User: What can be said about how this starting nanobody sits on its target, a bacterial cupin?

Target: MDATSTIFEDNDRVRVTEWRFEPGEETGWHRHELDYTVVPISTGTLTIVDRSGTETLNHMSDGIPYFRYAGAEHNVINRSDSELAFIEIEII

Starting nanobody: QVQLAETGGGLVQPGGARTLSCAASESDLRFYKVGWYRQAPGKPRELVAEISPLGITTYGDSLKGRFTISRDNAANTVNLQMNNLAPEDTALYYCNAKIYRNREGYDYWGQGTQVTVSS

Backbone model:
Amino acid sequence: MDATSTIFEDNDRVRVTEWRFEPGEETGWHRHELDYTVVPISTGTLTIVDRSGTETLNHMSDGIPYFRYAGAEHNVINRSDSELAFIEIEII
Amino acid sequence: QVQLAETGGGLVQPGGARTLSCAASESDLRFYKVGWYRQAPGKPRELVAEISPLGITTYGDSLKGRFTISRDNAANTVNLQMNNLAPEDTALYYCNAKIYRNREGYDYWGQGTQVTVSS
Repeated sequence: MDATSTIFEDNDRVRVTEWRFEPGEETGWHRHELDYTVVPISTGTLTIVDRSGTETLNHMSDGIPYFRYAGAEHNVINRSDSELAFIEIEII
Repeated sequence: QVQLAETGGGLVQPGGARTLSCAASESDLRFYKVGWYRQAPGKPRELVAEISPLGITTYGDSLKGRFTISRDNAANTVNLQMNNLAPEDTALYYCNAKIYRNREGYDYWGQGTQVTVSS
């Protein structure tokens, strides 16, 4: 079951996407080609599955952003019982 | 399904002002890139102004800063303030709402509202 992505902006400087996950939803496998900042708009824990199948937990706090360098390749899954969402800001 | 309703058109004297409003009843416009377009008789439809969900605005080249687009999320409207109107601004003005969601682009149009500038 795929998470909902909505593009808010896609220009020559930035791509801004909202990601929204009902319980059990996932992004699907993807690689981040750009550096990005995540701004959570809910609090909770997402499960990150990497290329080797290793699972890690990513805890988000509403309104507390974090930054990642390009190159991550993973699937992101909401295994909690609540809707989770964040804004992803990719730097071009 | 997004249904867009334009209001604010009508007859106006040269040099006058008008505010057009685009409203949606079944969709939250804050997630959409919303634009005003116009089409005069015998001419192609052209962009007047567009505002992204982030509030980034783009204006058509011929408008010389006379027009201002703004978003009112509380009212669920996108408004076009038109100042110093001239006969060449006579056209049918359309609201357009675009969203790119789940790798698909969706594009919705209102029926249009007529603005007529006469001397």

Advisor: All structures and binding effects here come from calculation, not experiment. Numbering runs sequentially along each chain, not by an antibody scheme.

The binder's CDR3 lies along the target's N-terminal strand. Binder Tyr100 and Asn102 form backbone hydrogen bonds with target Ile7 and Ser5, while binder Ile99 and Arg101 contact target Thr6. From CDR1 and CDR2, Phe31, Pro53 and Leu54 gather around target Phe8, and Ser52 and Ile56 meet target Glu9.

User: What does p.Tyr100Ser + p.Arg101Thr do to the binder?

Advisor: Computed binding drops sharply, leaving no reliable pose. Binder Tyr100 rests against target Ile7, and Arg101 lies on target Thr4 and hydrogen-bonds to Thr6. Shorter side chains probably give up that coverage, though their effects cannot be separated.

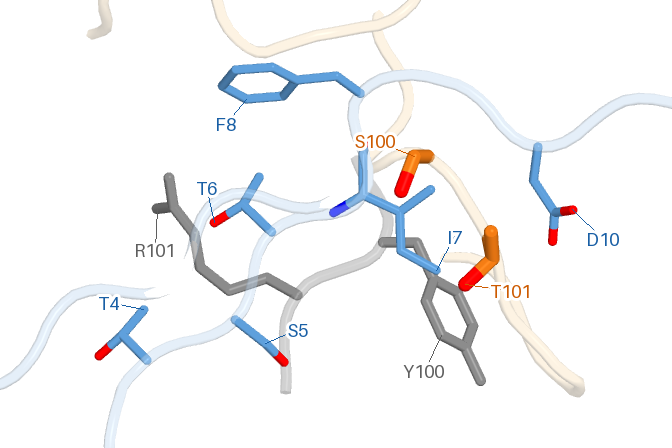
p.Tyr100Ser + p.Arg101Thr overlaid on the earlier pose near target Thr4, Thr6 and Ile7, with old side chains gray, new ones orange and target residues blue. Each close-up shows one of several predicted models, with close polar atoms joined by dashes; the discussion ignores those that don't recur across predictions.

User: And p.Phe31Tyr + p.Ile56Ser?

Advisor: The calculation favors this candidate, which becomes the current lead. Binder Tyr31 keeps the contact with target Phe8 and also reaches Thr6. Ser56 hydrogen-bonds to target Glu9, where isoleucine only packed, and a hydroxyl suits a carboxylate. Either replacement could account for the gain.

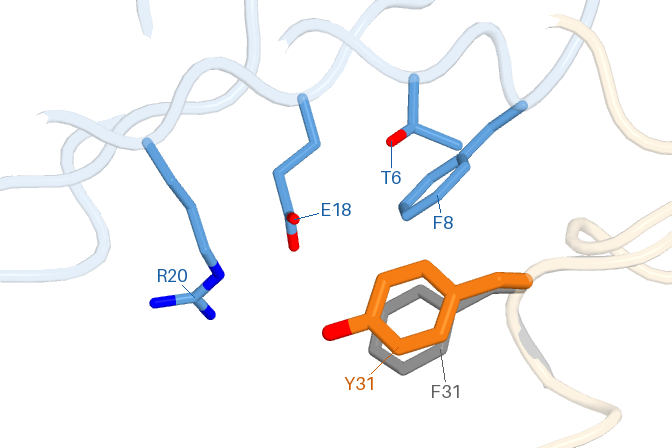
p.Phe31Tyr beside target Thr6 and Phe8.

User: How does p.Leu54Ile + p.Tyr100Arg compare?

Advisor: The modelled interaction gets stronger, and both replacements are carried forward. Binder Ile54 touches target Phe8, Glu9 and Val16, as leucine did. Arg100 retains the backbone bond and packing with target Ile7 and adds a salt bridge to Asp10. That charge pair is a plausible cause, but it is not isolated.

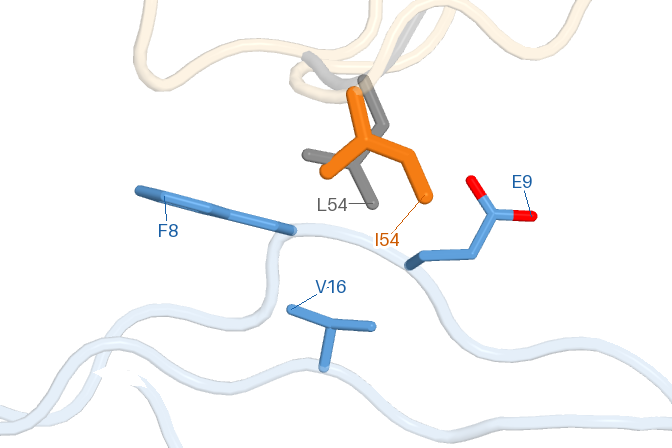
p.Leu54Ile with target Phe8, Glu9 and Val16.

User: What about p.Arg101Gln?

Advisor: Computed binding is essentially unchanged, so the current lead stays. Like arginine, binder Gln101 lies against target Thr4 and hydrogen-bonds to Thr6, suggesting that positive charge is dispensable here.

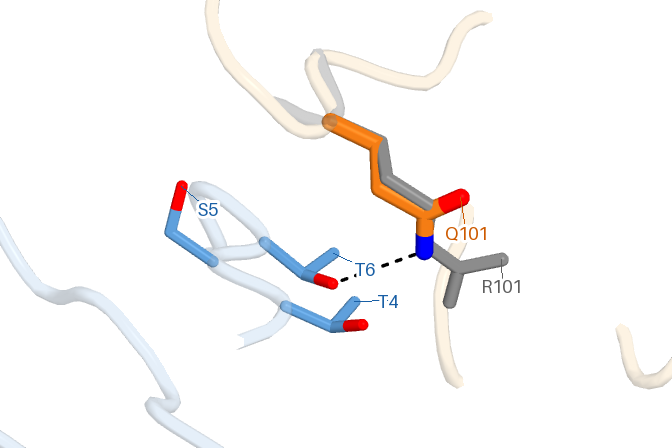
p.Arg101Gln near target Thr4, Ser5 and Thr6.

User: What happens with p.Ser56Asp + p.Arg103Thr?

Advisor: This pair is strongly disfavored by the calculation and yields no dependable pose. Aspartate would put a negative charge where binder Ser56 hydrogen-bonds to target Glu9, so repulsion is plausible. Binder Arg103 only grazes target Ser5, but its replacement may also contribute.

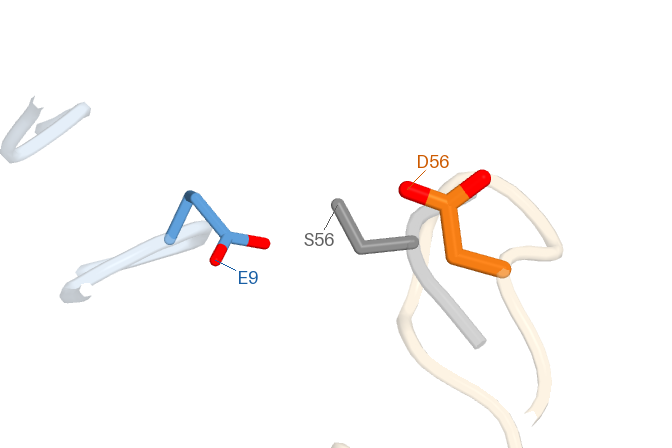
p.Ser56Asp beside target Glu9.

User: And p.Ile99Thr + p.Arg101Ser?

Advisor: The modelled interaction gets much weaker, and the binder's placement becomes uncertain. Binder Ile99 and Arg101 both contact target Thr6, with Arg101 also covering Thr4. Two smaller polar residues may leave this stretch poorly packed.

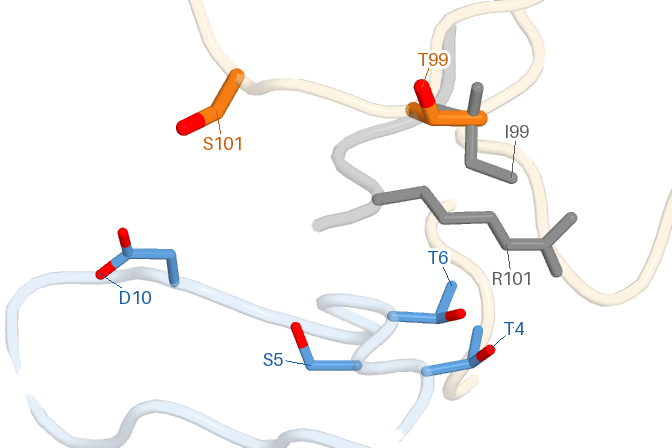
p.Ile99Thr + p.Arg101Ser overlaid on the earlier pose near target Thr4 and Thr6.

User: How does p.Ser52Gln + p.Arg101Tyr fare?

Advisor: Computed binding falls steeply, without a convincing pose. Binder Ser52 hydrogen-bonds to target Glu9, and glutamine may be too long for that geometry. Tyrosine might likewise disturb the contacts of binder Arg101 with target Thr4 and Thr6.

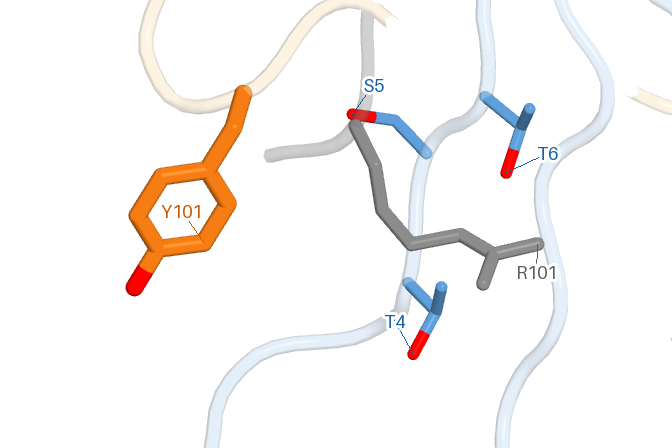
p.Arg101Tyr overlaid on the earlier pose near target Thr4, Ser5 and Thr6.

User: What about p.Asn102Thr + p.Arg103Thr?

Advisor: The calculation heavily disfavors it and finds no trustworthy pose. Binder Asn102 hydrogen-bonds to the backbone of target Ser5, which Arg103 merely brushes. Adjacent branched threonines might reshape the loop, but neither can be blamed individually.

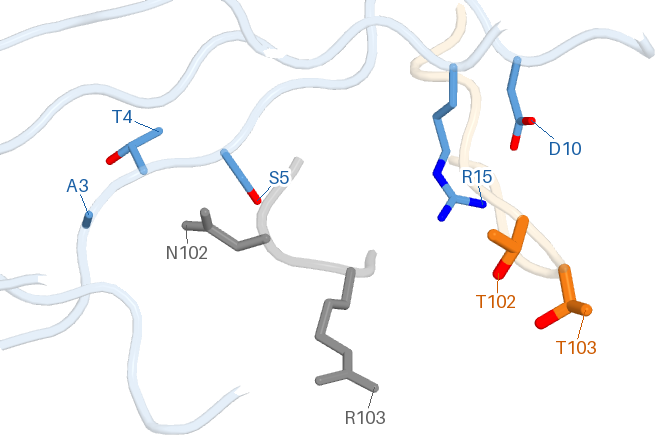
p.Asn102Thr + p.Arg103Thr overlaid on the earlier pose near target Ala3, Thr4 and Ser5.

User: What does p.Pro53Thr do?

Advisor: Modelled binding weakens greatly, and no pose is well supported. Binder Pro53 sits against target Phe8. Its ring offers a nonpolar surface and restrains the CDR2 backbone, a combination threonine probably cannot match.

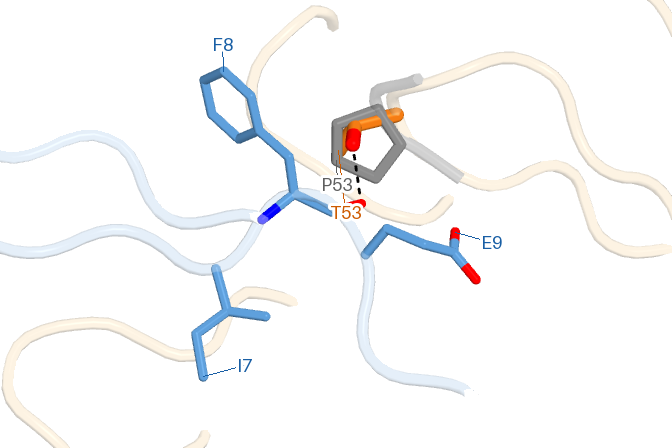
p.Pro53Thr near target Ile7, Phe8 and Glu9.

User: And p.Tyr31Arg?

Advisor: Computed binding goes far down, with no reliable placement. Binder Tyr31 packs against target Phe8, and a flexible, charged side chain seems a poor substitute for that ring-to-ring contact.

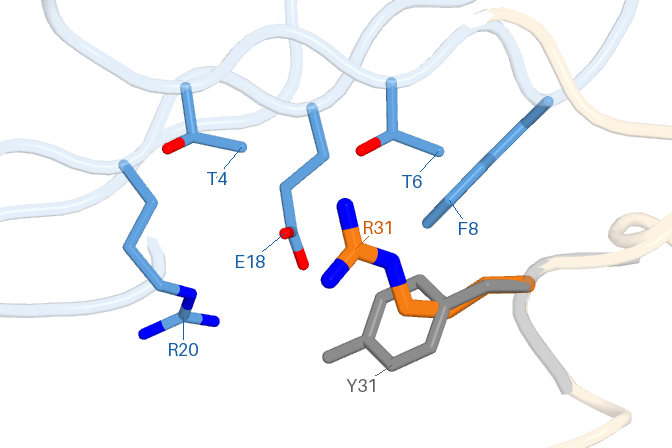
p.Tyr31Arg overlaid on the earlier pose near target Phe8, Glu18 and Arg20.

User: How about p.Ile54Phe?

Advisor: It is strongly disfavored by the calculation, leaving the pose in doubt. Binder Ile54 fits against target Phe8, Glu9 and Val16. Since leucine also fits, phenylalanine may simply be too bulky.

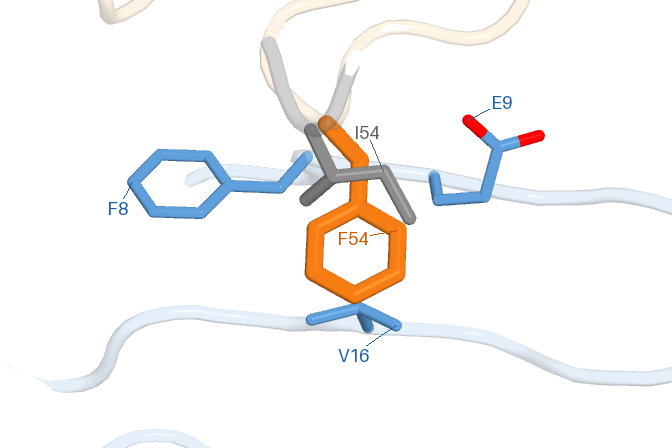
p.Ile54Phe with target Phe8, Glu9 and Val16.

User: What does p.Arg101Tyr do alone?

Advisor: The modelled interaction again gets much weaker, with no credible pose, so this replacement could by itself explain the earlier paired result. Arginine and glutamine both reach target Thr4 and Thr6 with flexible, polar-tipped chains, which a rigid ring apparently cannot mimic.

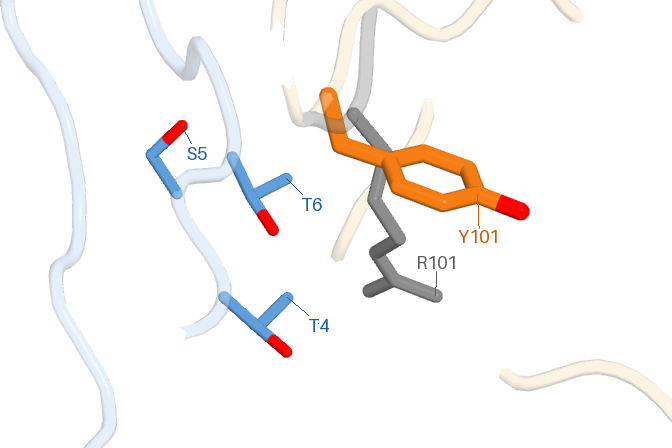
p.Arg101Tyr beside target Thr4, Ser5 and Thr6.

User: And p.Pro53Asn?

Advisor: Computed binding declines sharply. Binder Asn53 still packs against target Phe8 and adds a backbone hydrogen bond to it, while binder Tyr31 gains contact with target Glu18. However, binder Ser56 loses its hydrogen bond to target Glu9. Together with the threonine result, this suggests that proline holds CDR2 in a useful shape.

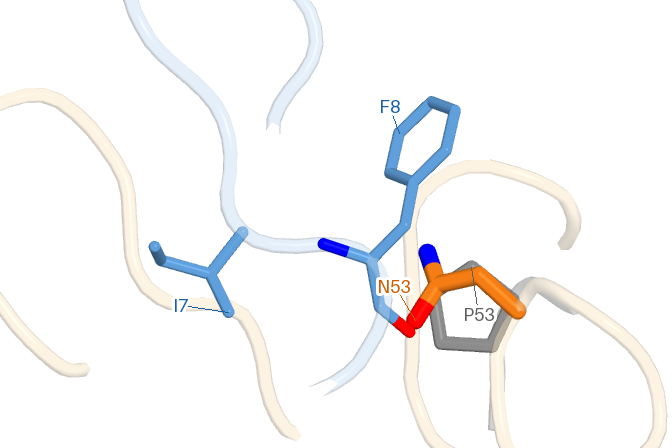
p.Pro53Asn near target Ile7 and Phe8.

User: What about p.Gly105Glu?

Advisor: The calculation favors it, making this the current lead. Neither glycine nor glutamate at binder position 105 contacts the target consistently, but binder Arg100 now packs against target Asp10 as well as forming the salt bridge. An indirect effect on CDR3 shape is possible, though the contacts do not establish it.

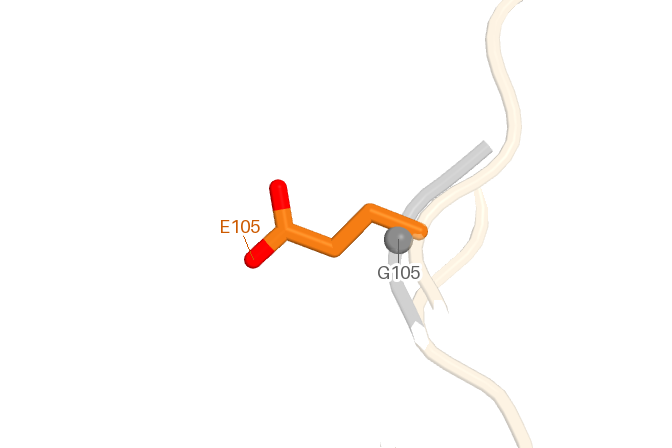
p.Gly105Glu, with no target residue close enough to be drawn.

User: How does p.Arg101Gln behave in this background?

Advisor: Computed binding again holds about level, and arginine is kept. Binder Gln101 preserves the packing on target Thr4 and the hydrogen bond to Thr6.

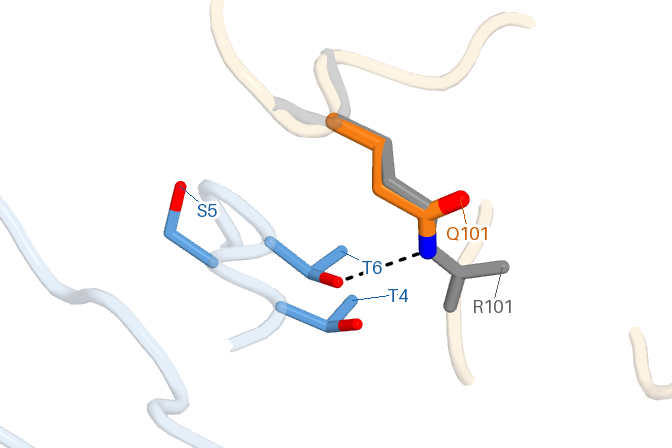
p.Arg101Gln with target Thr4, Ser5 and Thr6.

User: And p.Ile99Leu?

Advisor: Computed binding goes up, and this candidate becomes the current lead. Binder Leu99 only skims target Thr6, where isoleucine packed against it, so the contacts do not explain the gain.

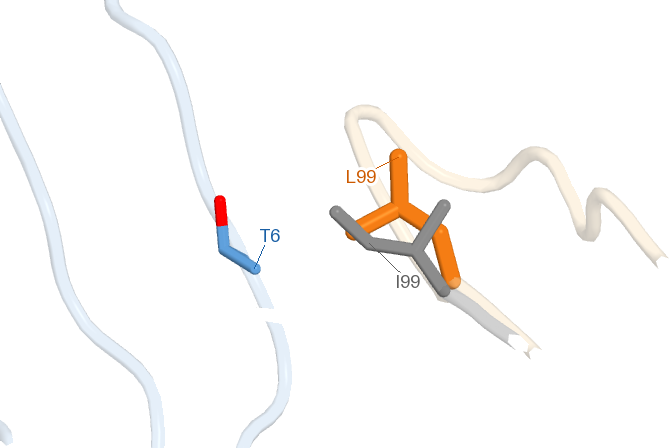
p.Ile99Leu beside target Thr6.

User: What happens with p.Ile54Leu + p.Arg100Tyr?

Advisor: The modelled interaction gets weaker, so the current lead stands. Binder Leu54 keeps the same target neighbors as isoleucine, and Tyr100 still engages target Ile7, but the salt bridge and packing with Asp10 disappear. A like-charge approach between binder Arg30 and target Arg20 also goes, evidently without compensating. The lost bridge is the likeliest cause, although both positions again change together.

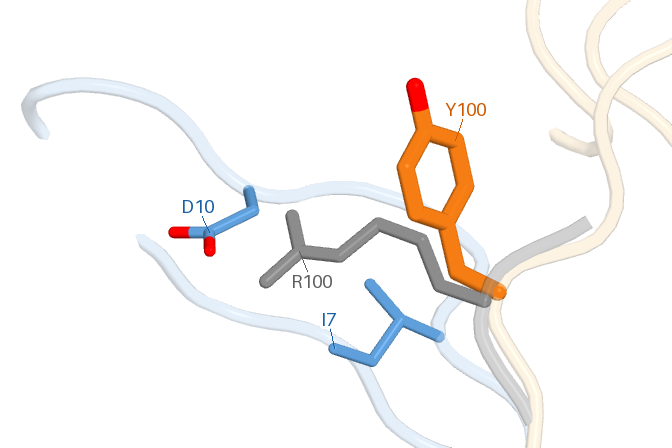
p.Arg100Tyr near target Ile7 and Asp10.

User: Which design comes out best overall?

Advisor: The one carrying p.Phe31Tyr + p.Leu54Ile + p.Ile56Ser + p.Ile99Leu + p.Tyr100Arg + p.Gly105Glu. Its computed binding is far stronger than at the start, and its interface is predicted with confidence.

Final nanobody: QVQLAETGGGLVQPGGARTLSCAASESDLRYYKVGWYRQAPGKPRELVAEISPIGSTTYGDSLKGRFTISRDNAANTVNLQMNNLAPEDTALYYCNAKLRRNREEYDYWGQGTQVTVSS

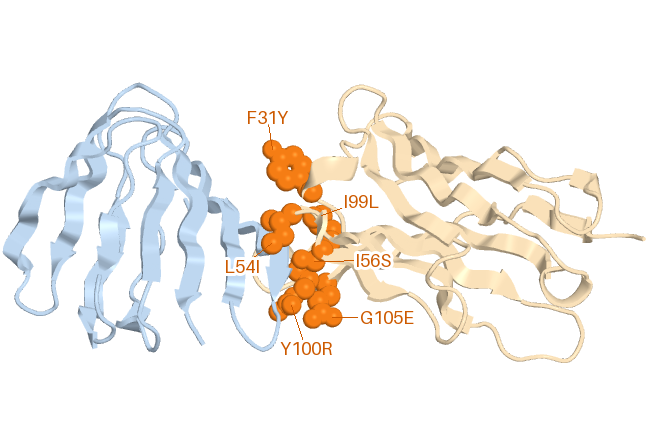
The whole final complex, with the target pale blue, the binder pale orange and side chains that differ from the start as orange spheres.

User: So what does this target want from a binder?

Advisor: The predictions favor a CDR3 that pairs with the target's backbone at Ser5 and Ile7, through binder Asn102 and Arg100, with the arginine also reaching target Asp10. Binder position 101 suits a flexible polar chain, arginine or glutamine, across target Thr4 and Thr6.

Around target Phe8, they favor an aromatic ring at binder position 31, proline at 53 and a medium aliphatic side chain at 54. Small hydroxyl residues at binder positions 52 and 56 serve target Glu9. Binder Leu99 and Glu105 are also favored, despite little direct contact.

The calculations argue against arginine at binder position 31, threonine or asparagine at 53, phenylalanine at 54 and tyrosine at 101. Negative charge facing target Glu9 and small side chains at binder positions 99 to 103 also look unfavorable, though that evidence comes only from paired replacements.